Scientist: A tryptophan sits on a strand of this target, beside an exposed sheet and a glycine-rich loop. The target is a coil containing protein from unclassified Zobellviridae, possibly just one domain of it: MSELSELKLRVDEVRNGADTDLPDNLLPVTSPVWIRYNGSTNTILDSHGVSSLIDIGTGLHDVTFTTDFATADYVVVPSGGTSLNRDVNATITNVGSMRLSAYITSTGAAVDITNNHAVIFGGQ

The starting design is a helical minibinder of 65 residues: MSKRLRKKMEKSIKEMQEEVKELEEKVKEAEKKGADKKELKIYKKKIKKKKLAIKILQVFLKKNS

Modelled complex:
């Protein structure tokens, strides 16, 4: 059984034999799930495996998945746009939803970001 | 996987790769302007997260090609 979270301590030490990629056993077999979204207009710009983007408030958005993950142990890799002082964190809510929190990195203050990504992986 | 899904993933990867390049340029500018080490660590962590997201999508593409 490969679990990506257990490999985070050794990412640079875990490669395929050609040192060109992650080993196949680092990622579970899953459908790709991701979303690109504008947090200011509250719109999905592109996605797969996502059924909705819900505006909760400044910088806060809930994302629901078309298929629930098998457990709430899935991993989210969120990413803000290209402003150095802004980023996005994720909180797992349950097997079918997560919350994205966009913030100013120096203060923690909520802020809308216009171009964001989140990539999600886990068993479904 | 469908041809449409593959194209969407490739587009997302390309966009994030361009964002990484832009962020790396901004970090170089911040270093030249004397940004403190704590700020630079945060900036570099953001870049690492985006690179991880790219890599995950690339792995999905290879496994589903």
């Amino acid at each position: 059984m490969s679990e990506l979270s257990e490999l985070k301590l050794r990412v640079d030490e875990v490669r395929n034999g050609a040192d060109t990629d992650l080993p196949d056993n680092l990622l579970p077999v899953t459908s790709p799930v991701w979303i690109r979204y504008n947090g200011s207009t509250n719109t999905i710009l592109d996605s797969h495996g996502v059924s909705s983007l819900i505006d909760i408030g400044t910088g806060l958005h809930d994302v629901t998945f078309t298929t629930d993950f098998a457990t709430a142990d899935y991993v989210v890799v969120p990413s803000g746009g290209t402003s150095l002082n802004r980023d996005v964190n994720a909180t797992i809510t349950n097997v079918g939803s997560m919350r994205l929190s966009a913030y100013i990195t120096s203060t923690g203050a909520a802020v809308d970001i216009t171009n964001n990504h989140a990539v999600i992986f886990g068993g479904q | 996987m469908s041809k449409r899904l593959r194209k969407k993933m490739e587009k997302s990867i390309k966009e994030m790769q361009e964002e990484v390049k832009e962020l790396e340029e901004k970090v170089k500018e911040a270093e030249k302007k004397g940004a403190d080490k704590k700020e630079l660590k945060i900036y570099k962590k953001k870049i690492k997260k985006k690179k991880l997201a790219i890599k995950i999508l690339q792995v999905f593409l290879k496994k589903n090609s």

Colleague: That tryptophan is the target's W34. All structures and outcomes here are computed predictions about the interface, not measurements. Each round makes substitutions in the binder and is compared with the current lead, initially the starting design.

Scientist: What happens to binding with Y43→A and F60→Y?

Colleague: It probably stays level. On the second helix, A43 still touches the target's L84, suggesting the ring is dispensable. Y60 keeps the target's P32 and adds L27, V29 and S31, without a net predicted gain.

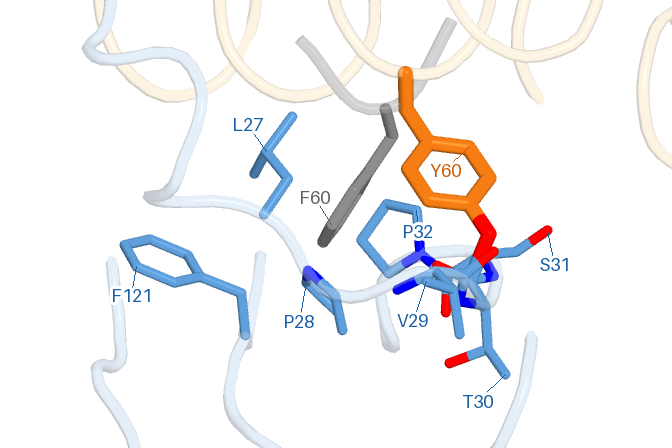
F60→Y near the target's L27 and V29 to P32, with the old side chain gray, the new one orange and target residues blue. Only one of the repeated predictions is pictured each time, with dashes for its possible hydrogen bonds; the description keeps to bonds found in a majority of the models.

Scientist: How is binding affected by E19→A and K55→D?

Colleague: Very negatively, with no reliable pose predicted. Alanine cannot keep E19's hydrogen bond to the target's N115, and aspartate puts a like charge where K55 pairs with the target's D21. Either could be responsible.

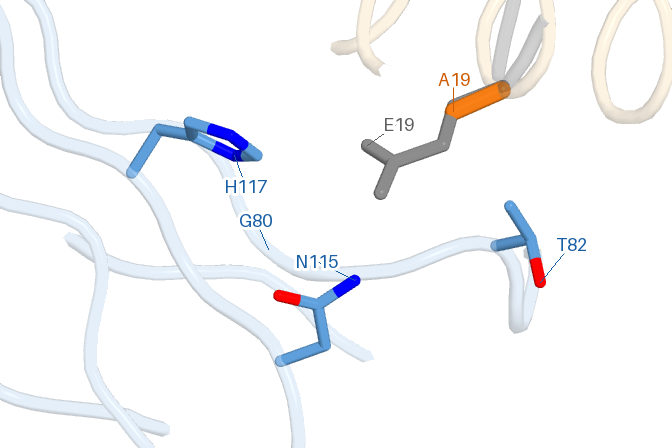
E19→A overlaid on the earlier pose, near the target's T82 and N115.

Scientist: Do E15→D, K26→A and Y43→R leave binding better or worse?

Colleague: Far worse, in prediction, and the placement is uncertain. In the lead, E15 pairs with the target's R36, K26 hydrogen-bonds to its T82 backbone, and K26 and Y43 rest on its L84. Disturbing that loop may be costly, but the causes can't be separated.

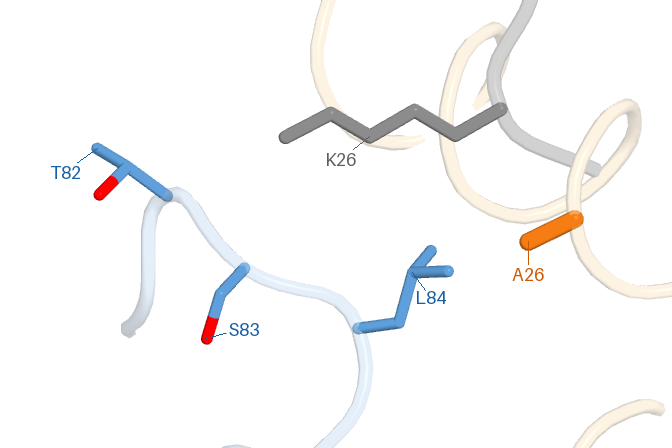
K26→A beside the target's T82, S83 and L84.

Scientist: Suppose we swap in L23→A and L52→E. An upgrade?

Colleague: No, a large predicted downgrade, with no trustworthy pose. These leucines cover the target's T82 and V77, respectively. Shrinking the first and charging the second plausibly sacrifices hydrophobic packing.

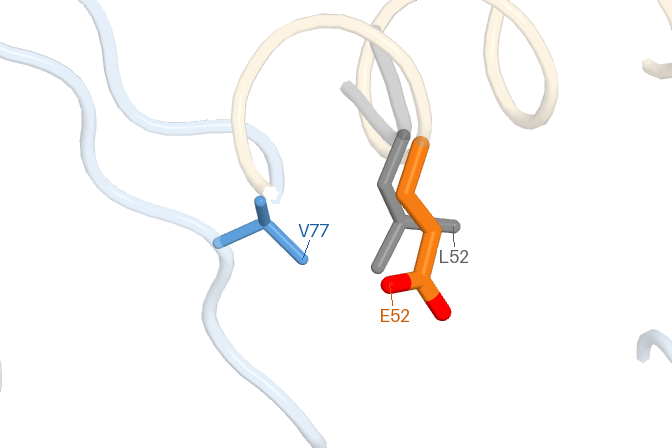
L52→E overlaid on the earlier pose, beside the target's V77.

Scientist: What happens with V27→I, K46→H and V59→I?

Colleague: Binding probably deteriorates. I27 gains packing on the target's L84, and I59 shifts from its L27 to L22. K46 donates hydrogen bonds to the target's G81, S83 and R86 backbone, whereas histidine keeps only R86. A long lysine seems better suited to that loop's carbonyls.

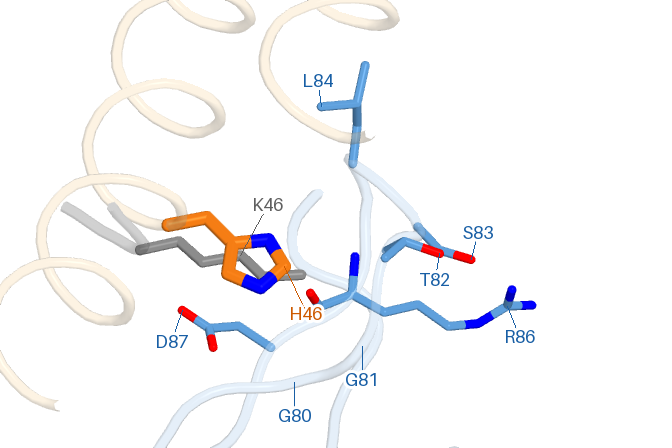
K46→H at the target's loop from G80 to D87.

Scientist: How is binding affected by L5→N, S12→V and I56→M?

Colleague: It isn't, really, in the models. N5 gives up the target's W34 and only grazes H48, while V12 settles against W34. M56 keeps the target's F121 but loses V119. Gains and losses may cancel.

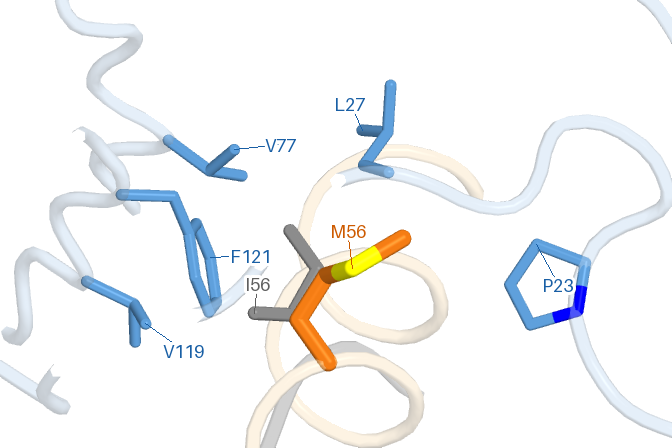
I56→M near the target's V119 and F121.

Scientist: Better or worse with E22→Y, Y43→M and A53→Q?

Colleague: Much worse, the predictions say, with no dependable pose. E22 hydrogen-bonds to the target's T82, and Y43 meets its L84. A53 nestles against the target's V77 and V119, where a larger, polar glutamine may not fit.

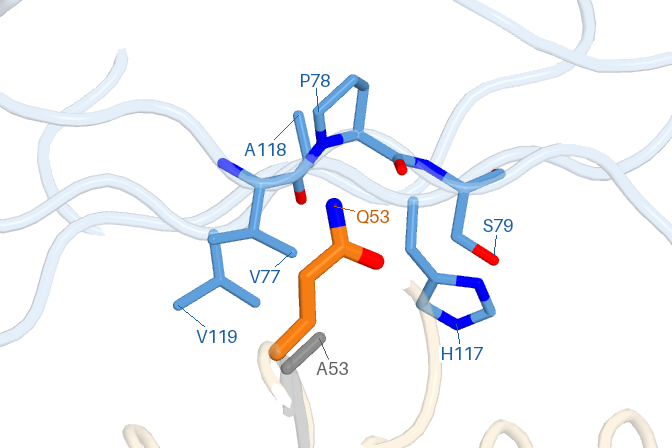
A53→Q overlaid on the earlier pose, near the target's V77 and V119.

Scientist: Would E22→K, V59→I and F60→N be an upgrade?

Colleague: No, a steep computed downgrade. K22 touches the target's T82 without the hydrogen bond, and I59 moves from its L27 to V29. N60 bonds to the target's S31 backbone but leaves P32, perhaps a poor trade for a ring stacked on proline.

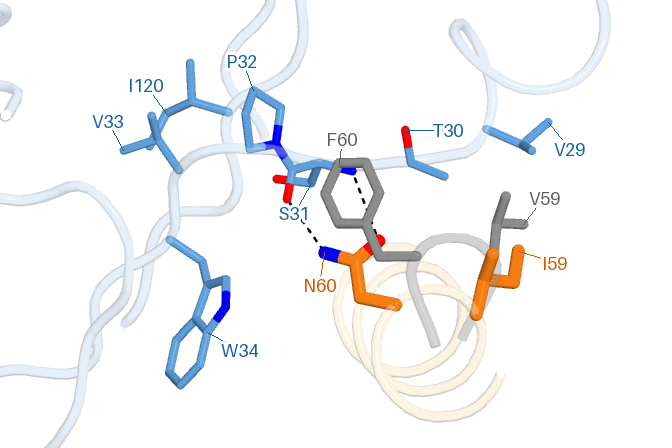
F60→N and V59→I near the target's V29 to W34.

Scientist: What do M9→I and E22→S do to binding?

Colleague: It probably falls sharply, and no convincing pose emerges. Branched isoleucine may not reach across the target's P32 and W34 as methionine does, and serine may be too short to bond to its T82.

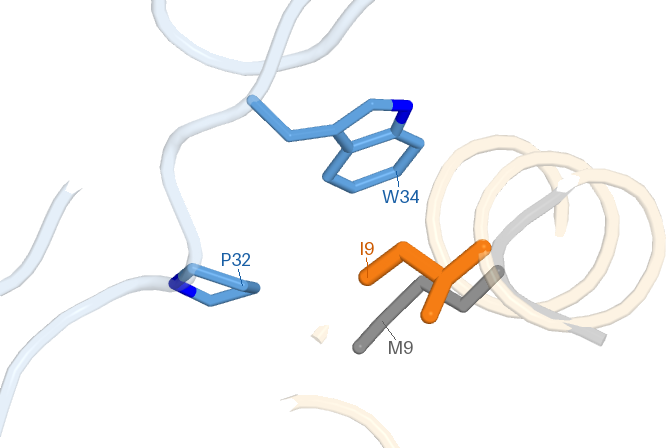
M9→I overlaid on the earlier pose, beside the target's P32 and W34.

Scientist: How is it affected by R4→E, Y43→A and V59→T?

Colleague: Hardly at all, as modelled. Position 4 has no lasting contact either way, and A43 again touches the target's L84. T59 lets go of the target's L27, so that contact appears minor.

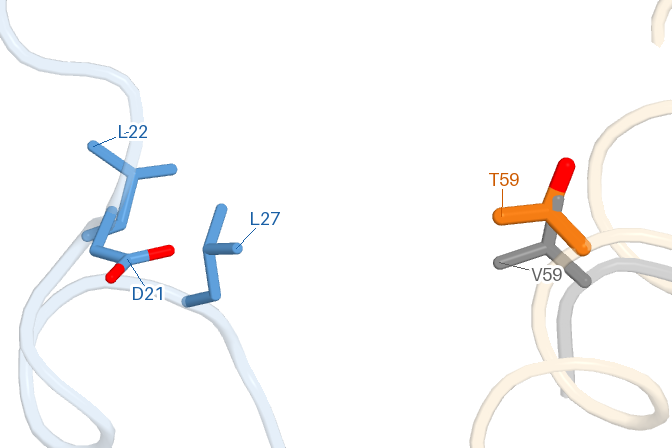
V59→T near the target's D21, L22 and L27.

Scientist: Tell me whether K8→I and E22→D leave it better or worse.

Colleague: Far worse by prediction, without a credible pose. K8 lies on the target's W34, pairs with D46 and bonds to the S47 backbone, and isoleucine can't supply those polar contacts. D22 keeps the charge but has less reach toward the target's T82.

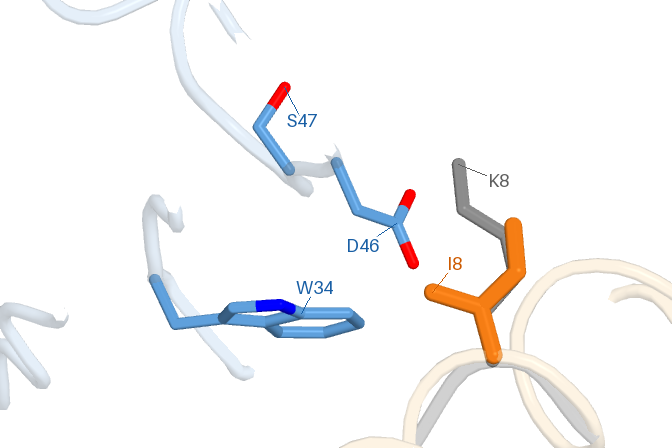
K8→I overlaid on the earlier pose, near the target's W34, D46 and S47.

Scientist: Suppose we try S12→F and K48→R. An upgrade?

Colleague: Yes, a predicted upgrade, and both carry forward into the current lead. Serine only brushes the target's W34 and H117, whereas phenylalanine packs against W34, I35, R36, H117 and V119. Position 48 makes no lasting contact, so the ring covering the sheet is the likelier cause.

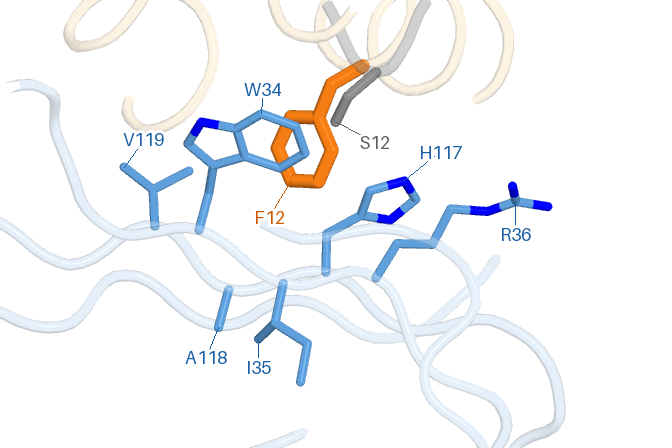
S12→F among the target's W34, I35, R36, H117 and V119.

Scientist: What happens with K8→R, E15→D and F60→Y?

Colleague: Binding probably improves, and all three join the current lead. R8 keeps lysine's contacts. D15 retains the salt bridge to the target's R36 and adds hydrogen bonds to N115 and H117. Y60 adds a bond to the target's S31 backbone. Those bonds may explain the gain, though D15 and Y60 each appeared earlier in combinations that didn't help.

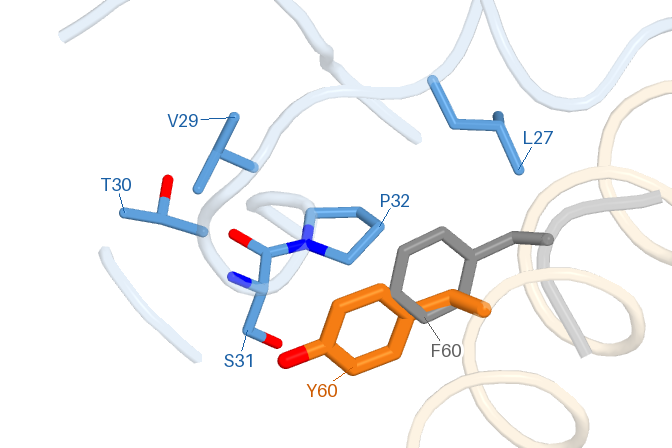
F60→Y beside the target's T30, S31 and P32.

Scientist: How is binding affected by D15→Y and A53→P?

Colleague: Negatively, in the models. Y15 rests on the target's R36 and N115 but forfeits the salt bridge and hydrogen bonds. P53 still meets the target's V77 and V119, although proline may strain the helix.

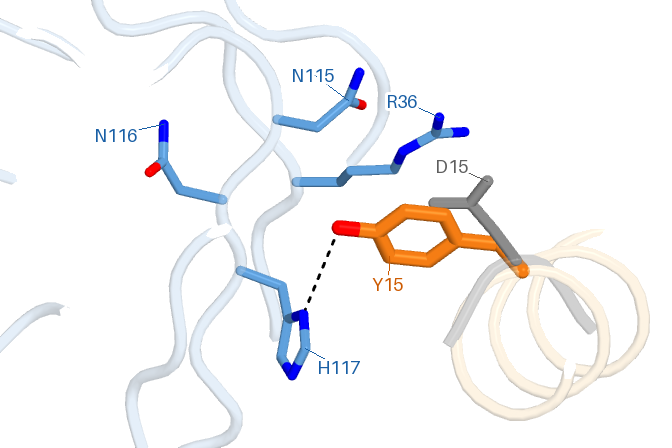
D15→Y near the target's R36, N115 and H117.

Scientist: Better or worse with A30→S and L57→Y?

Colleague: Predicted to be far worse. Position 30 only skims the target's L84 either way. Y57 keeps the target's V119 but trades P32 for W34, while the binder's A53 loses the target's V77. The bulkier ring may disrupt the fit.

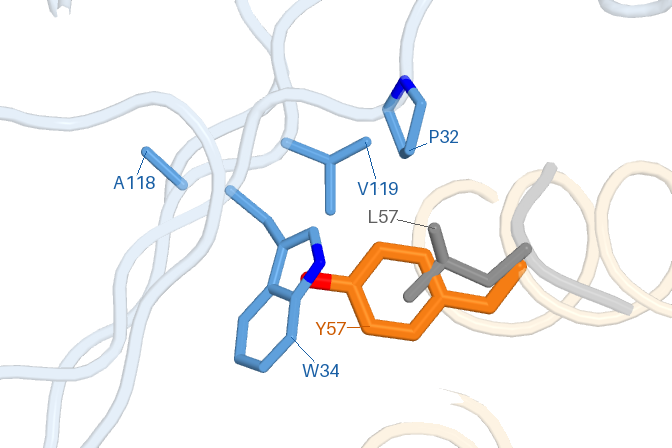
L57→Y near the target's P32, W34 and V119.

Scientist: Would M16→L and K45→R be an upgrade?

Colleague: No, more of a wash in prediction. Leucine covers the target's H117 as methionine does, and R45 drops only glancing contacts with the target's E3 and E6.

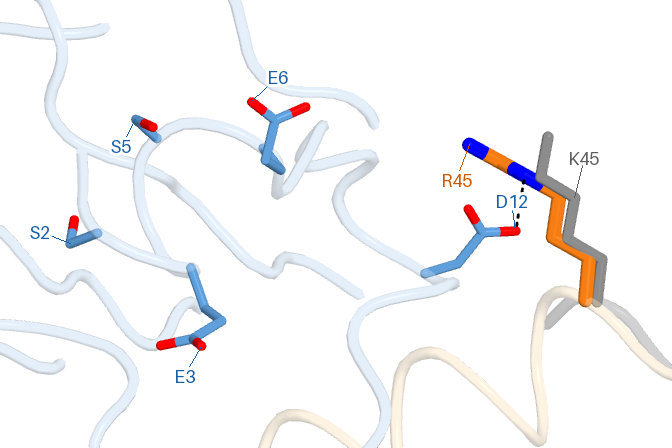
K45→R near the target's E3 and E6.

Scientist: What happens with R8→A, F12→L and Y60→F?

Colleague: Binding probably weakens. A8 still touches the target's W34 but loses D46 and S47. L12 no longer reaches the target's I35 or V119, and F60 lacks the bond to its S31 backbone. Any of these could contribute.

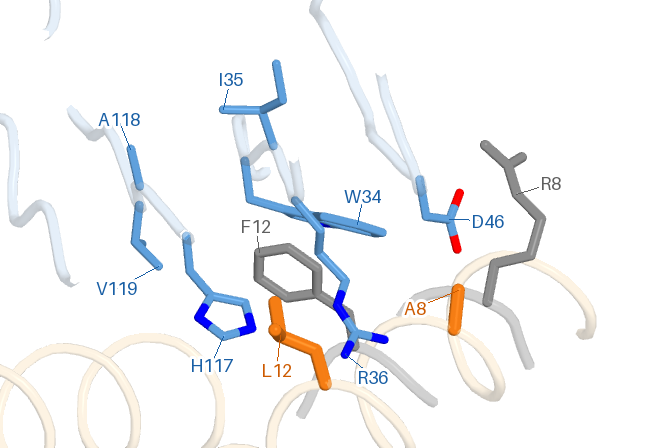
F12→L and R8→A near the target's W34, R36, D46 and V119.

Scientist: How is it affected by M16→L, I56→V and V59→T?

Colleague: Not appreciably, as computed. L16 keeps the target's H117, V56 touches its V119 as well as F121, and T59 stays on its L27. These positions seem to tolerate modest changes.

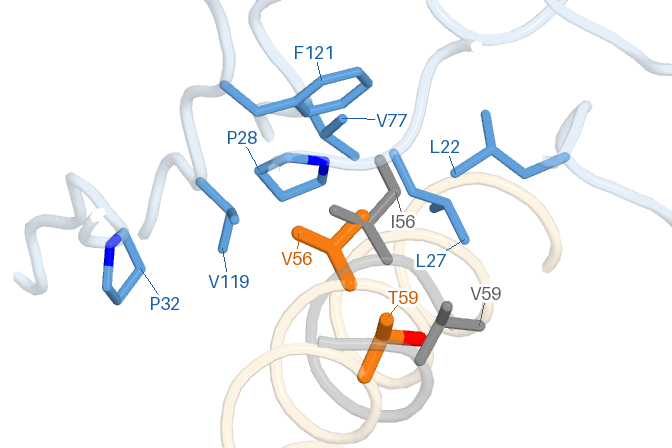
I56→V and V59→T near the target's L27, V119 and F121.

Scientist: Better or worse with K26→E and K49→L?

Colleague: Worse, in prediction. E26 trades a backbone bond at the target's T82 for one at L84. L49 merely grazes the target's V77, losing lysine's salt bridge to D87 and bonds to the P78 and V88 backbone. That lost anchor is the likelier cost.

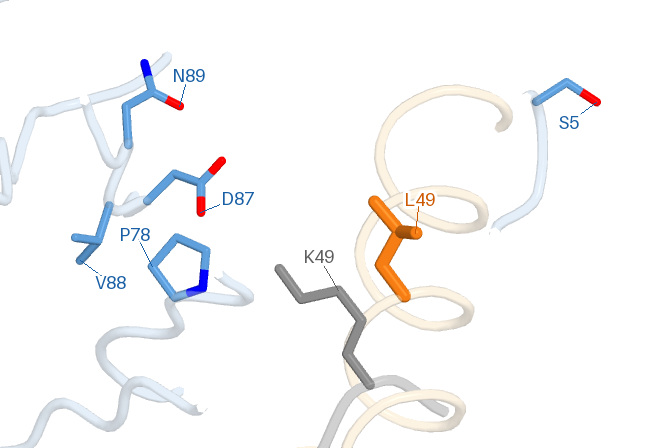
K49→L near the target's P78, D87 and V88.

Scientist: Which design comes out best overall?

Colleague: The one carrying K8→R, S12→F, E15→D, K48→R and F60→Y. Its interface is confidently modelled, and it is predicted to bind better than the start: MSKRLRKRMEKFIKDMQEEVKELEEKVKEAEKKGADKKELKIYKKKIRKKKLAIKILQVYLKKNS

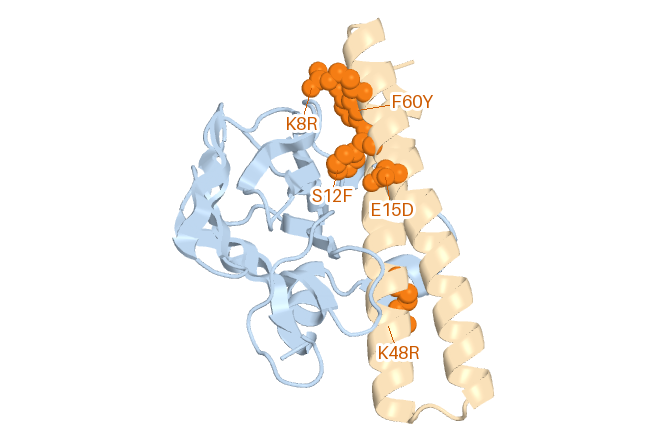
The final complex, with the target pale blue, the binder pale orange and side chains that differ from the start as orange spheres.

Scientist: So what does this target want from a binder?

Colleague: On the first helix, the predictions favor phenylalanine at 12 over the target's W34 sheet, a long cation at 8 for its D46, and aspartate at 15 for its R36. They also favor keeping the binder's E19 and E22 near the target's N115 and T82. Every variant at 22 fares badly, though always alongside other substitutions.

On the second helix, they favor lysines at 46 and 49 for the target's backbone carbonyls and D87, and at 55 for its D21. The hydrophobic face suits leucines at 52 and 57, alanine at 53, and a ring, probably tyrosine, at 60 against the target's P32. Binder positions 4, 16, 43 and 56 look more forgiving. Since substitutions come in groups, each assignment is an inference, but the predictions argue against stripping the charged anchors, putting charge against the target's V77, or crowding binder positions 53 and 57.